# Side-chain changes in an antibody Fv against a TusA-related sulfurtransferase

The starting design was an antibody Fv that sat across the loops and an adjoining helix of a TusA-related sulfurtransferase from Proteinivoraceae. All structures and binding outcomes here came from computation, and none was measured.

Target sequence: MRKLDARGLACPEPLLMFKRELDLGGSFQLTVDSNVAKENISRFCNSKGVKYQLEEEGAEYTFKVGS

Starting design: VH: EVKLQESGGGLVQPGGSLKLSCATSGFTIDSSSMYWVRQTPEKRLEWVAYIMAYYNIIYYPDTVKGRFTISRDNAKNTLYLQMSRLKSEDTAMYYCARREGGTGMDYWGQGTTVTVSS VL: DIVLTQSPSSLSASLGDTITITCHASQNVENYVSWYQQKPGNIPKLLIYKASNLQTGVPSRFSGSGSGTGFTLTISSLQPEDIATYYCQQRLYEHRTFGGGTKLEIK

Predicted starting complex, target first:
Amino acid sequence: MRKLDARGLACPEPLLMFKRELDLGGSFQLTVDSNVAKENISRFCNSKGVKYQLEEEGAEYTFKVGS
Amino acid sequence: EVKLQESGGGLVQPGGSLKLSCATSGFTIDSSSMYWVRQTPEKRLEWVAYIMAYYNIIYYPDTVKGRFTISRDNAKNTLYLQMSRLKSEDTAMYYCARREGGTGMDYWGQGTTVTVSS
Amino acid sequence: DIVLTQSPSSLSASLGDTITITCHASQNVENYVSWYQQKPGNIPKLLIYKASNLQTGVPSRFSGSGSGTGFTLTISSLQPEDIATYYCQQRLYEHRTFGGGTKLEIK
Repeated sequence: MRKLDARGLACPEPLLMFKRELDLGGSFQLTVDSNVAKENISRFCNSKGVKYQLEEEGAEYTFKVGS
Repeated sequence: EVKLQESGGGLVQPGGSLKLSCATSGFTIDSSSMYWVRQTPEKRLEWVAYIMAYYNIIYYPDTVKGRFTISRDNAKNTLYLQMSRLKSEDTAMYYCARREGGTGMDYWGQGTTVTVSS
Repeated sequence: DIVLTQSPSSLSASLGDTITITCHASQNVENYVSWYQQKPGNIPKLLIYKASNLQTGVPSRFSGSGSGTGFTLTISSLQPEDIATYYCQQRLYEHRTFGGGTKLEIK
């Protein structure tokens, strides 16, 4: 499983990174540390029917996408 | 050891063009987000160009959009700033800087001076 | 664009003082504010990122706080080498703007 770190990245960088990794296929996880990033990725996944798990640890959010 | 060194500054007339280079070593340039930041004679810091790590997503402020172009050559580990239609307000010290992950701009070059005057 | 307003624009203080510098963002930037120090004749140096995290090698007498729109840089036990201009920067959005700077002088 690919593990990607998008902490500290500005809007809209984490979402664009997420989209590219989604297009590559397979399973991955991506970690963000802003509410803006978390909400943008969640909104995208929900609108496109992408299945994901969201884990919150402190101020960090990890999206897990499996095949 | 991370190093950045700008070059290509100089004196240019209004309307002219100039290409700045930033030679880097100690890291892979395509794995970092890279910036051009200028410091005016009044000591104000202004971001003028950004290129995102890996994805080549590029942003400019409105003050330079359409006149400046950031690019990088991964094989040469070099960042560029092509400047066109230069104005007197573009006079500044130009720095390149990198950002790894979620930190701030942790490494800066020494700068190269661009002077736009008649 | 997000405007960062630093206060004060200049400050004069004595050795050993504790001083504070503020940075106000025109909209919510969460905790995505960095602070930079530029000593006379030198290039800028990163001090603090994400509002309160000290960059490696920065003395612990520097600290940062804040979230949302209001941010503070605090320098305790002021030393002669702290003479510099200090800048805040927001990094939540692609328009990565800087504050106007705060020039610190020591009496």

Numbering runs sequentially along each chain rather than following an antibody scheme. Binder residues are marked VH or VL.

CDR-H2 lay along the target's P12 to E21 stretch, and CDR-H3 reached its loop at R7. CDR-L3 made backbone hydrogen bonds with the target's C11, while CDR-L1 and CDR-L2 met the region from D33 to V36. Each design below was built on the best one so far, called the parent, and compared with it.

## 1. VL E30->T and VL Y93->I

In the parent, VL E30 lay against the target's S34 and N35 and hydrogen-bonded to the backbone of N35 and V36. VL Y93 rested on the target's C11.

This design was expected to be a much weaker binder, and the parent stayed. No reliable pose emerged. Threonine may be too short to reach the backbone groups that glutamate met, but the loss of the tyrosine ring could also have mattered.

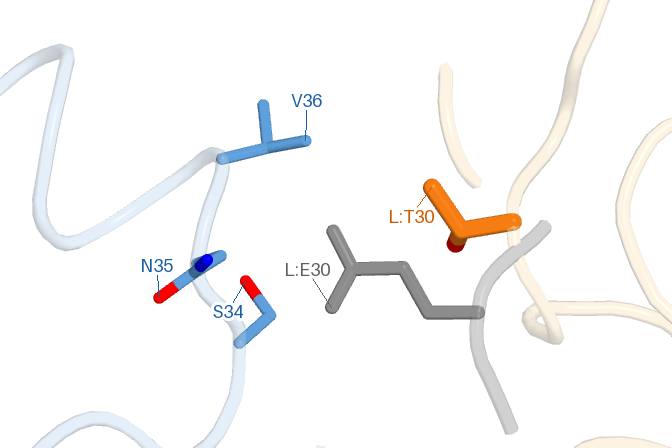
VL E30->T near the target's S34, N35 and V36, with the old side chain in gray, the new one in orange and target residues in blue. The close-ups each come from a single predicted structure, whose polar contacts are dashed; the text goes by what most predictions agree on, which may be fewer bonds.

## 2. VH Y55->N

VH Y55 leaned on M17 and R20 of the target's helix and hydrogen-bonded to E21.

With asparagine there, a much weaker binder was expected, so the change was dropped. The complex could not be modelled with confidence. A short amide probably cannot cover the long methionine and arginine side chains while also reaching the glutamate.

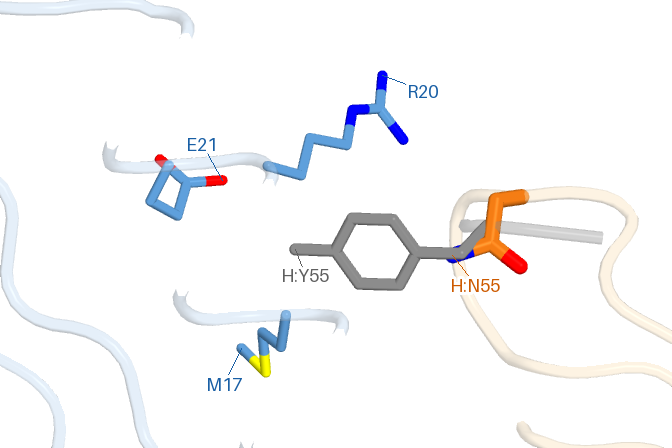
VH Y55->N laid onto the parent's pose, with the target's M17, R20 and E21.

## 3. VL Y32->N and VL R91->F

VL Y32 contacted the target's G8, D33 and S34, hydrogen-bonding to D33 and the G8 backbone. VL R91 only grazed the target's G8 and A10.

The pair was expected to make a weaker binder and was not kept. VL N32 just brushed the target's S34, and VL F91 lightly touched G8, L9 and A10. Elsewhere, VH R99 gained contact with the target's G8, including a hydrogen bond to its backbone, and VL K50 bonded to the D33 backbone. These gains apparently did not offset the lost ring, though the two changes cannot be judged separately.

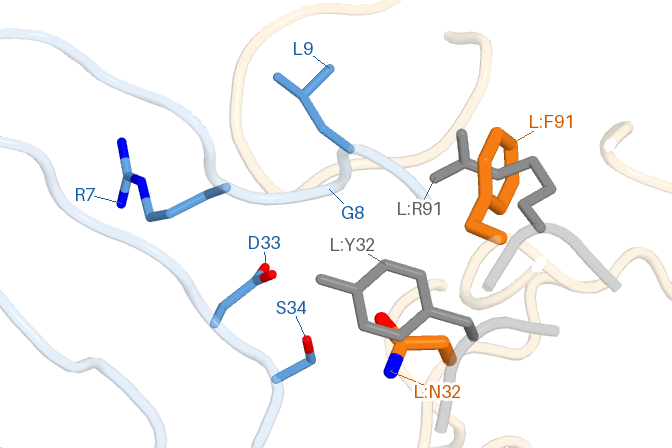
VL Y32->N and VL R91->F beside the target's R7, G8, L9, D33 and S34.

## 4. VH Y55->N and VL Y93->V

These changes replaced the VH tyrosine that met the target's M17, R20 and E21 and the VL tyrosine that covered its C11.

The result was expected to be a far weaker binder, and the parent remained. Its placement on the target was uncertain. VH Y55->N had already caused a large drop alone, so little could be learned about the valine.

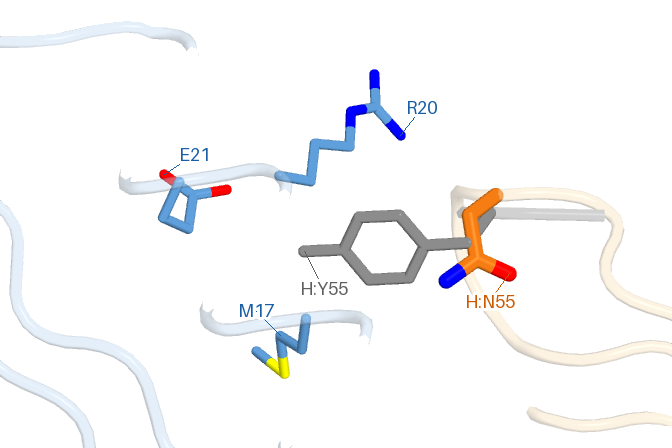
VH Y55->N overlaid on the parent's pose near the target's M17, R20 and E21.

## 5. VH M52->N and VH Y59->W

VH M52 sat against the target's E13, and VH Y59 against its P12.

Together the changes gave what was expected to be a weaker binder, and both were discarded. There was no trustworthy pose to inspect. Asparagine offers less nonpolar surface than methionine, and tryptophan may have crowded the proline, but either explanation is a guess.

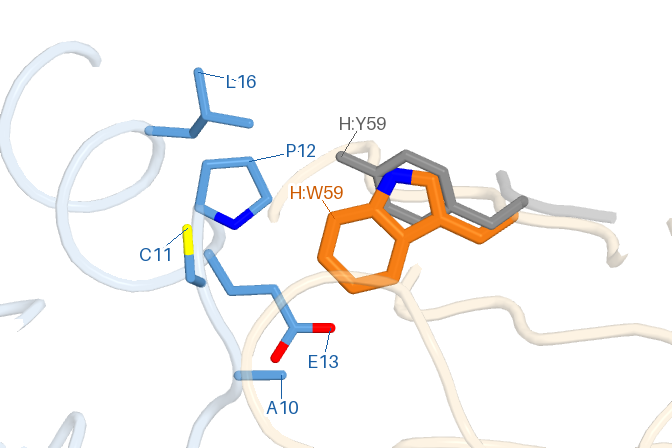
VH Y59->W laid onto the parent's pose, with the target's A10, C11, P12, E13 and L16.

## 6. VH Y55->F and VL Y93->W

VH Y55 had met the target's M17 and R20 and hydrogen-bonded to E21, while VL Y93 had touched C11. Both positions stayed aromatic.

This design was expected to be a much weaker binder than the parent, which was retained. No dependable binding mode was found. The missing hydroxyl in VH or the larger ring in VL could have been responsible, so this did not prove the hydroxyl essential.

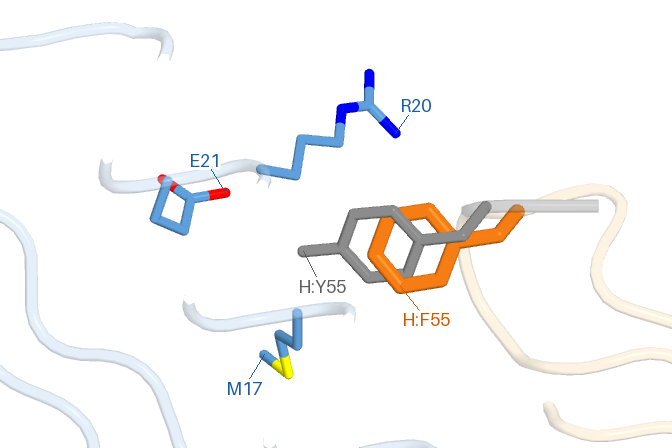
VH Y55->F placed on the parent's pose beside the target's M17, R20 and E21.

## 7. VH I57->P and VH Y59->V

VH I57 made a nonpolar contact with the target's L16, and VH Y59 lay on its P12.

A far weaker binder was expected, and neither change went forward. The pose was unresolved. Proline may have distorted the strand leaving the CDR-H2 turn, and valine offers much less surface to the target's proline than an aromatic ring does.

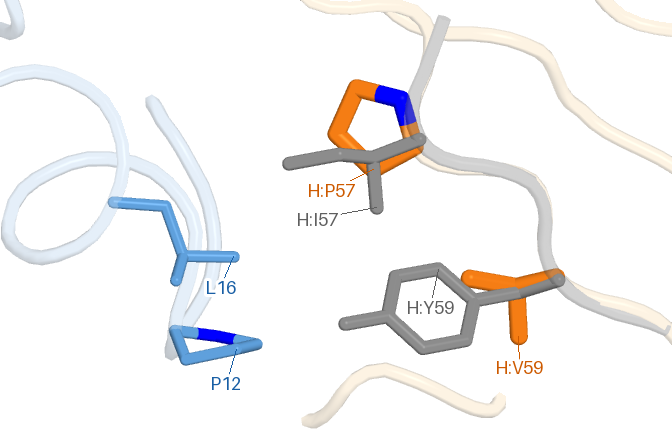
VH I57->P and VH Y59->V laid onto the parent's pose, with the target's P12 and L16.

## 8. VH Y50->L

VH Y50 both pressed against the target's E13 and hydrogen-bonded to it.

Leucine alone made this a design expected to be a much weaker binder, so tyrosine stayed. The model did not settle on a credible pose. Leucine cannot donate a side-chain hydrogen bond, which probably left the target's carboxylate short of a partner.

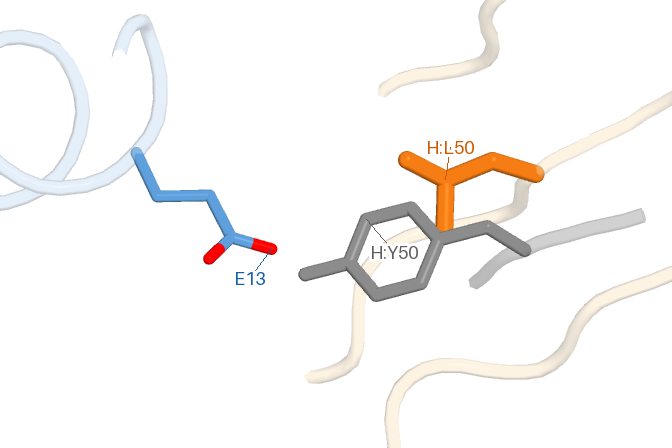
VH Y50->L next to the target's E13.

## 9. VH Y55->S

Serine replaced the tyrosine that spanned the target's M17, R20 and E21.

The serine design was expected to be a weaker binder and was set aside. It also lacked a reliable pose. As with asparagine, a small polar group seemed a poor substitute for the ring's reach and surface. The contacts did not explain why serine cost less.

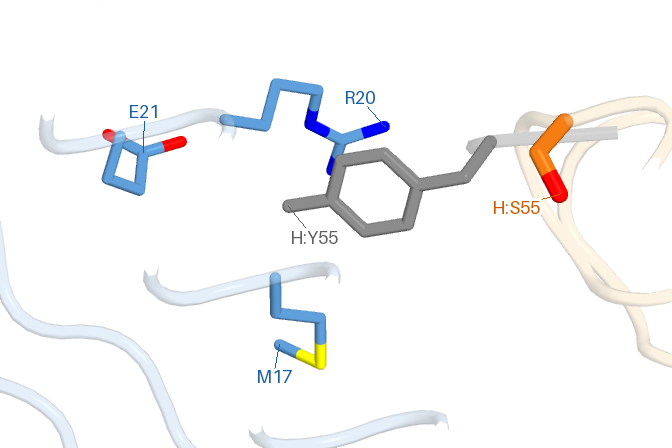
VH Y55->S with the target's M17, R20 and E21.

## 10. VH G102->P and VH G104->Y

In CDR-H3, VH G102 made a backbone hydrogen bond with the target's R7. VH G104 had no steady contact with the target.

This design was expected to be a stronger binder and became the parent. VH P102 rested against the target's D5 in place of the R7 bond, and VH Y104 covered G8 and hydrogen-bonded to D33. VH S33 gained a hydrogen bond to the target's E13, while VH R99 bonded to the G8 backbone and touched L9. The VH Y55 bond to E21 and the VL R96 salt bridge to E13 were lost.

The tyrosine probably filled unused space, since a target glycine lets a ring approach the backbone closely. Proline may also have stiffened the loop, but neither change was tested alone.

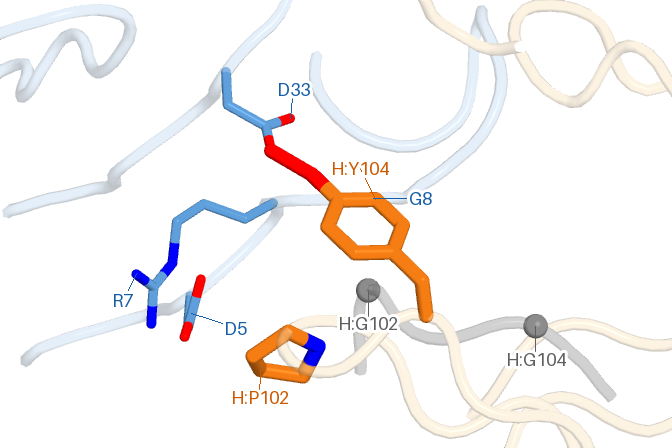
VH G102->P and VH G104->Y with the target's D5, R7, G8 and D33.

## 11. VH Y50->W and VL L92->D

VH Y50 hydrogen-bonded to the target's E13, and VL L92 made a backbone hydrogen bond with its C11.

The combination was expected to be a much weaker binder, leaving design 10 as the parent. No convincing pose was obtained. Tryptophan holds its donor in a different place from tyrosine, and aspartate added negative charge facing an already acidic site. Either could have hurt.

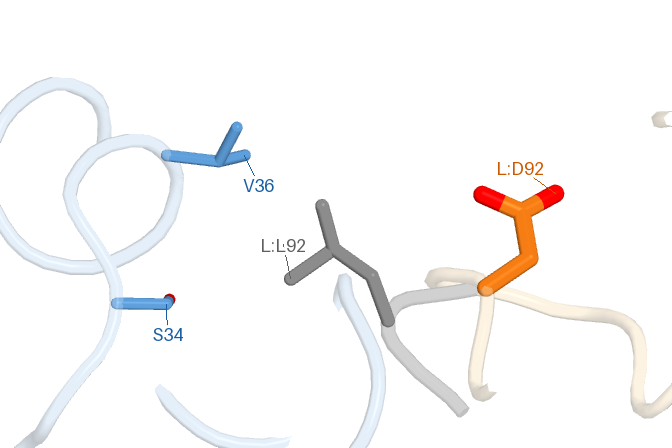
VL L92->D laid onto the parent's pose near the target's S34 and V36.

## 12. VH R99->Y

VH R99 hydrogen-bonded to the backbone of the target's G8 and lay against L9.

With tyrosine, the Fv was expected to be a stronger binder, and it took over as the parent. VH Y99 kept a hydrogen bond to the G8 backbone and now rested on G8 rather than L9. A rigid ring may supply that bond with less loss of flexibility than arginine, and without burying a charge.

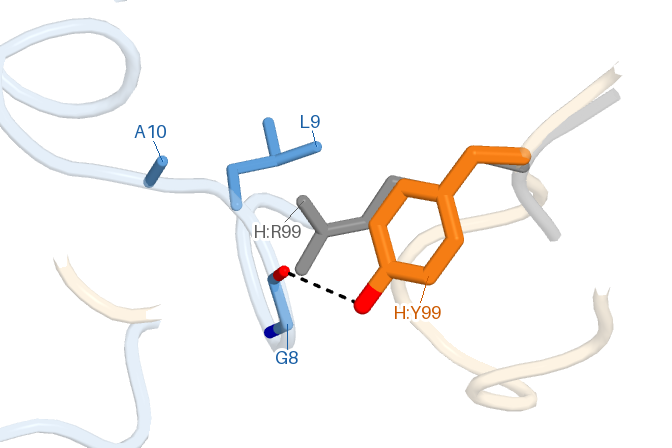
VH R99->Y beside the target's G8, L9 and A10.

## 13. VH A53->P

VH A53, in CDR-H2, made no lasting contact with the target.

The design was expected to be about as strong a binder as the parent, and the change was not adopted. VH P53 only skimmed the target's E13, suggesting that the loop tolerated proline here but gained little from it.

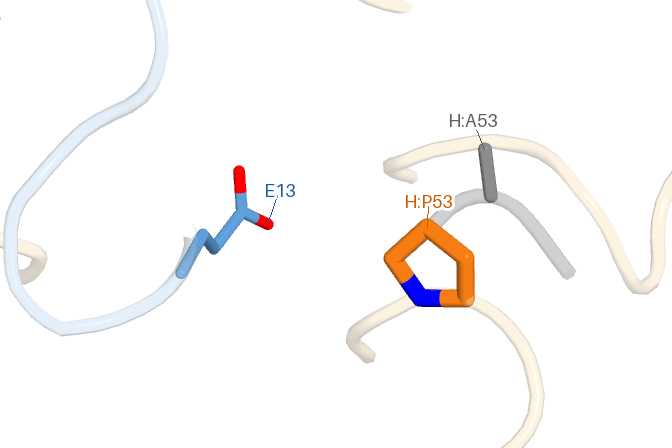
VH A53->P near the target's E13.

## 14. VH G101->P and VL L92->F

VH G101 lightly touched the target's R7, G8 and L9. VL L92 hydrogen-bonded to its C11, backbone to backbone.

This pair was expected to give a far weaker binder, so design 12 stayed the parent. The pose was too uncertain to read. Proline may have forbidden a backbone shape that glycine allowed, or phenylalanine may have pushed CDR-L3 away from the target.

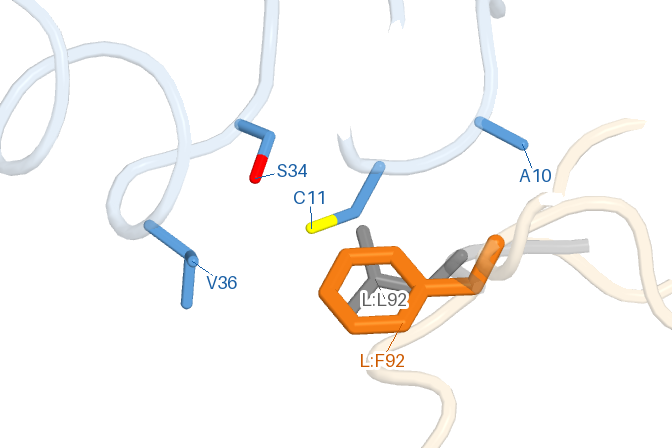
VL L92->F with the target's A10, C11, S34 and V36.

## 15. VH E100->I and VL Y32->F

VH E100 had no steady target contact. VL Y32 lay against the target's G8, D33 and S34, with hydrogen bonds to D33 and the G8 backbone.

A stronger binder was expected, and both changes were carried forward. VL F32 stayed against D33 and S34 without the hydrogen bonds, and VH I100 made no steady contact either. The hydroxyl may have become dispensable because VH Y99 and VH Y104 already offered partners to the target's G8 and D33. Removing a negative charge might also have helped, but the contacts alone did not explain the gain.

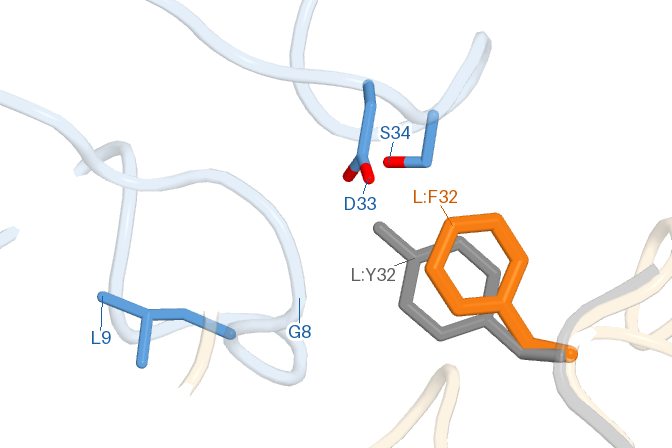
VL Y32->F with the target's G8, L9, D33 and S34.

## 16. VL F32->H

VL F32 sat against the target's D33 and S34.

The histidine version was expected to be neither a stronger nor a weaker binder to any clear degree, so phenylalanine stayed. VL H32 kept those contacts and added a hydrogen bond to the D33 backbone. A flat ring seemed to matter more here than hydrogen bonding, which also fits the drop in design 3.

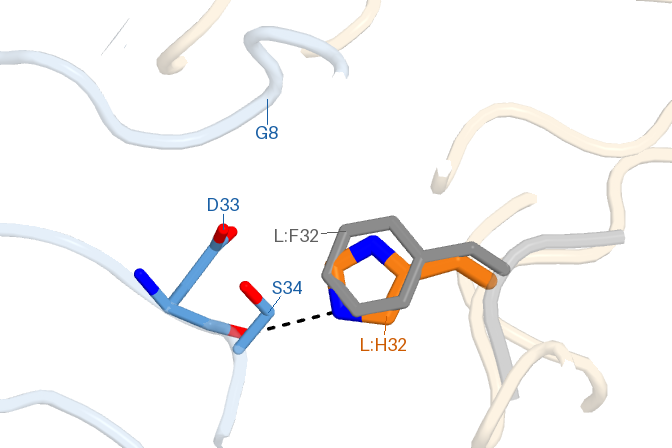
VL F32->H near the target's G8, D33 and S34.

## The best design and what the target wants

Design 15 was the best overall and was expected to be a much stronger binder than the start. It carried VH R99->Y, VH E100->I, VH G102->P, VH G104->Y and VL Y32->F. Its interface was modelled with confidence and again included the hydrogen bond from VH Y55 to the target's E21.

Final design: VH: EVKLQESGGGLVQPGGSLKLSCATSGFTIDSSSMYWVRQTPEKRLEWVAYIMAYYNIIYYPDTVKGRFTISRDNAKNTLYLQMSRLKSEDTAMYYCARYIGPTYMDYWGQGTTVTVSS VL: DIVLTQSPSSLSASLGDTITITCHASQNVENFVSWYQQKPGNIPKLLIYKASNLQTGVPSRFSGSGSGTGFTLTISSLQPEDIATYYCQQRLYEHRTFGGGTKLEIK

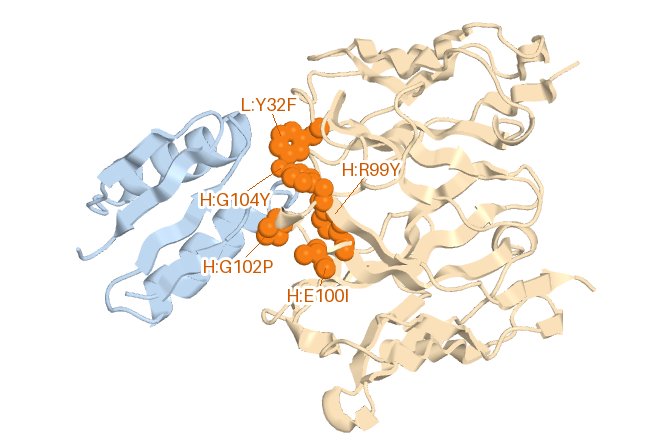
The whole final complex, with the target in pale blue, the binder in pale orange and side chains that differ from the start as orange spheres.

The predictions favored tyrosine at VH Y50, hydrogen-bonding to the target's E13, and at VH Y55, spanning M17, R20 and E21. They also favored rings around the target's G8 and D33. VH Y99 supplied a bond to the G8 backbone, VH Y104 (introduced with VH P102) bonded to D33, and either phenylalanine or histidine served at VL position 32.

The rest of the modelled interface relied on VH M52, VH I57 and VH Y59 for nonpolar cover of the target's P12 to R20 stretch. VL E30 bonded to the backbone of N35 and V36, VL K50 formed a salt bridge with D33, and VL L92 to VL E94 held C11. These positions were changed only in pairs or not at all, so their individual needs remained uncertain.

The clearest things to avoid were leucine at VH position 50 and small polar residues at VH position 55. Prolines at VH positions 57 and 101, and replacements of VL L92 or VL Y93, appeared only in paired changes predicted to weaken binding greatly, so they deserve caution.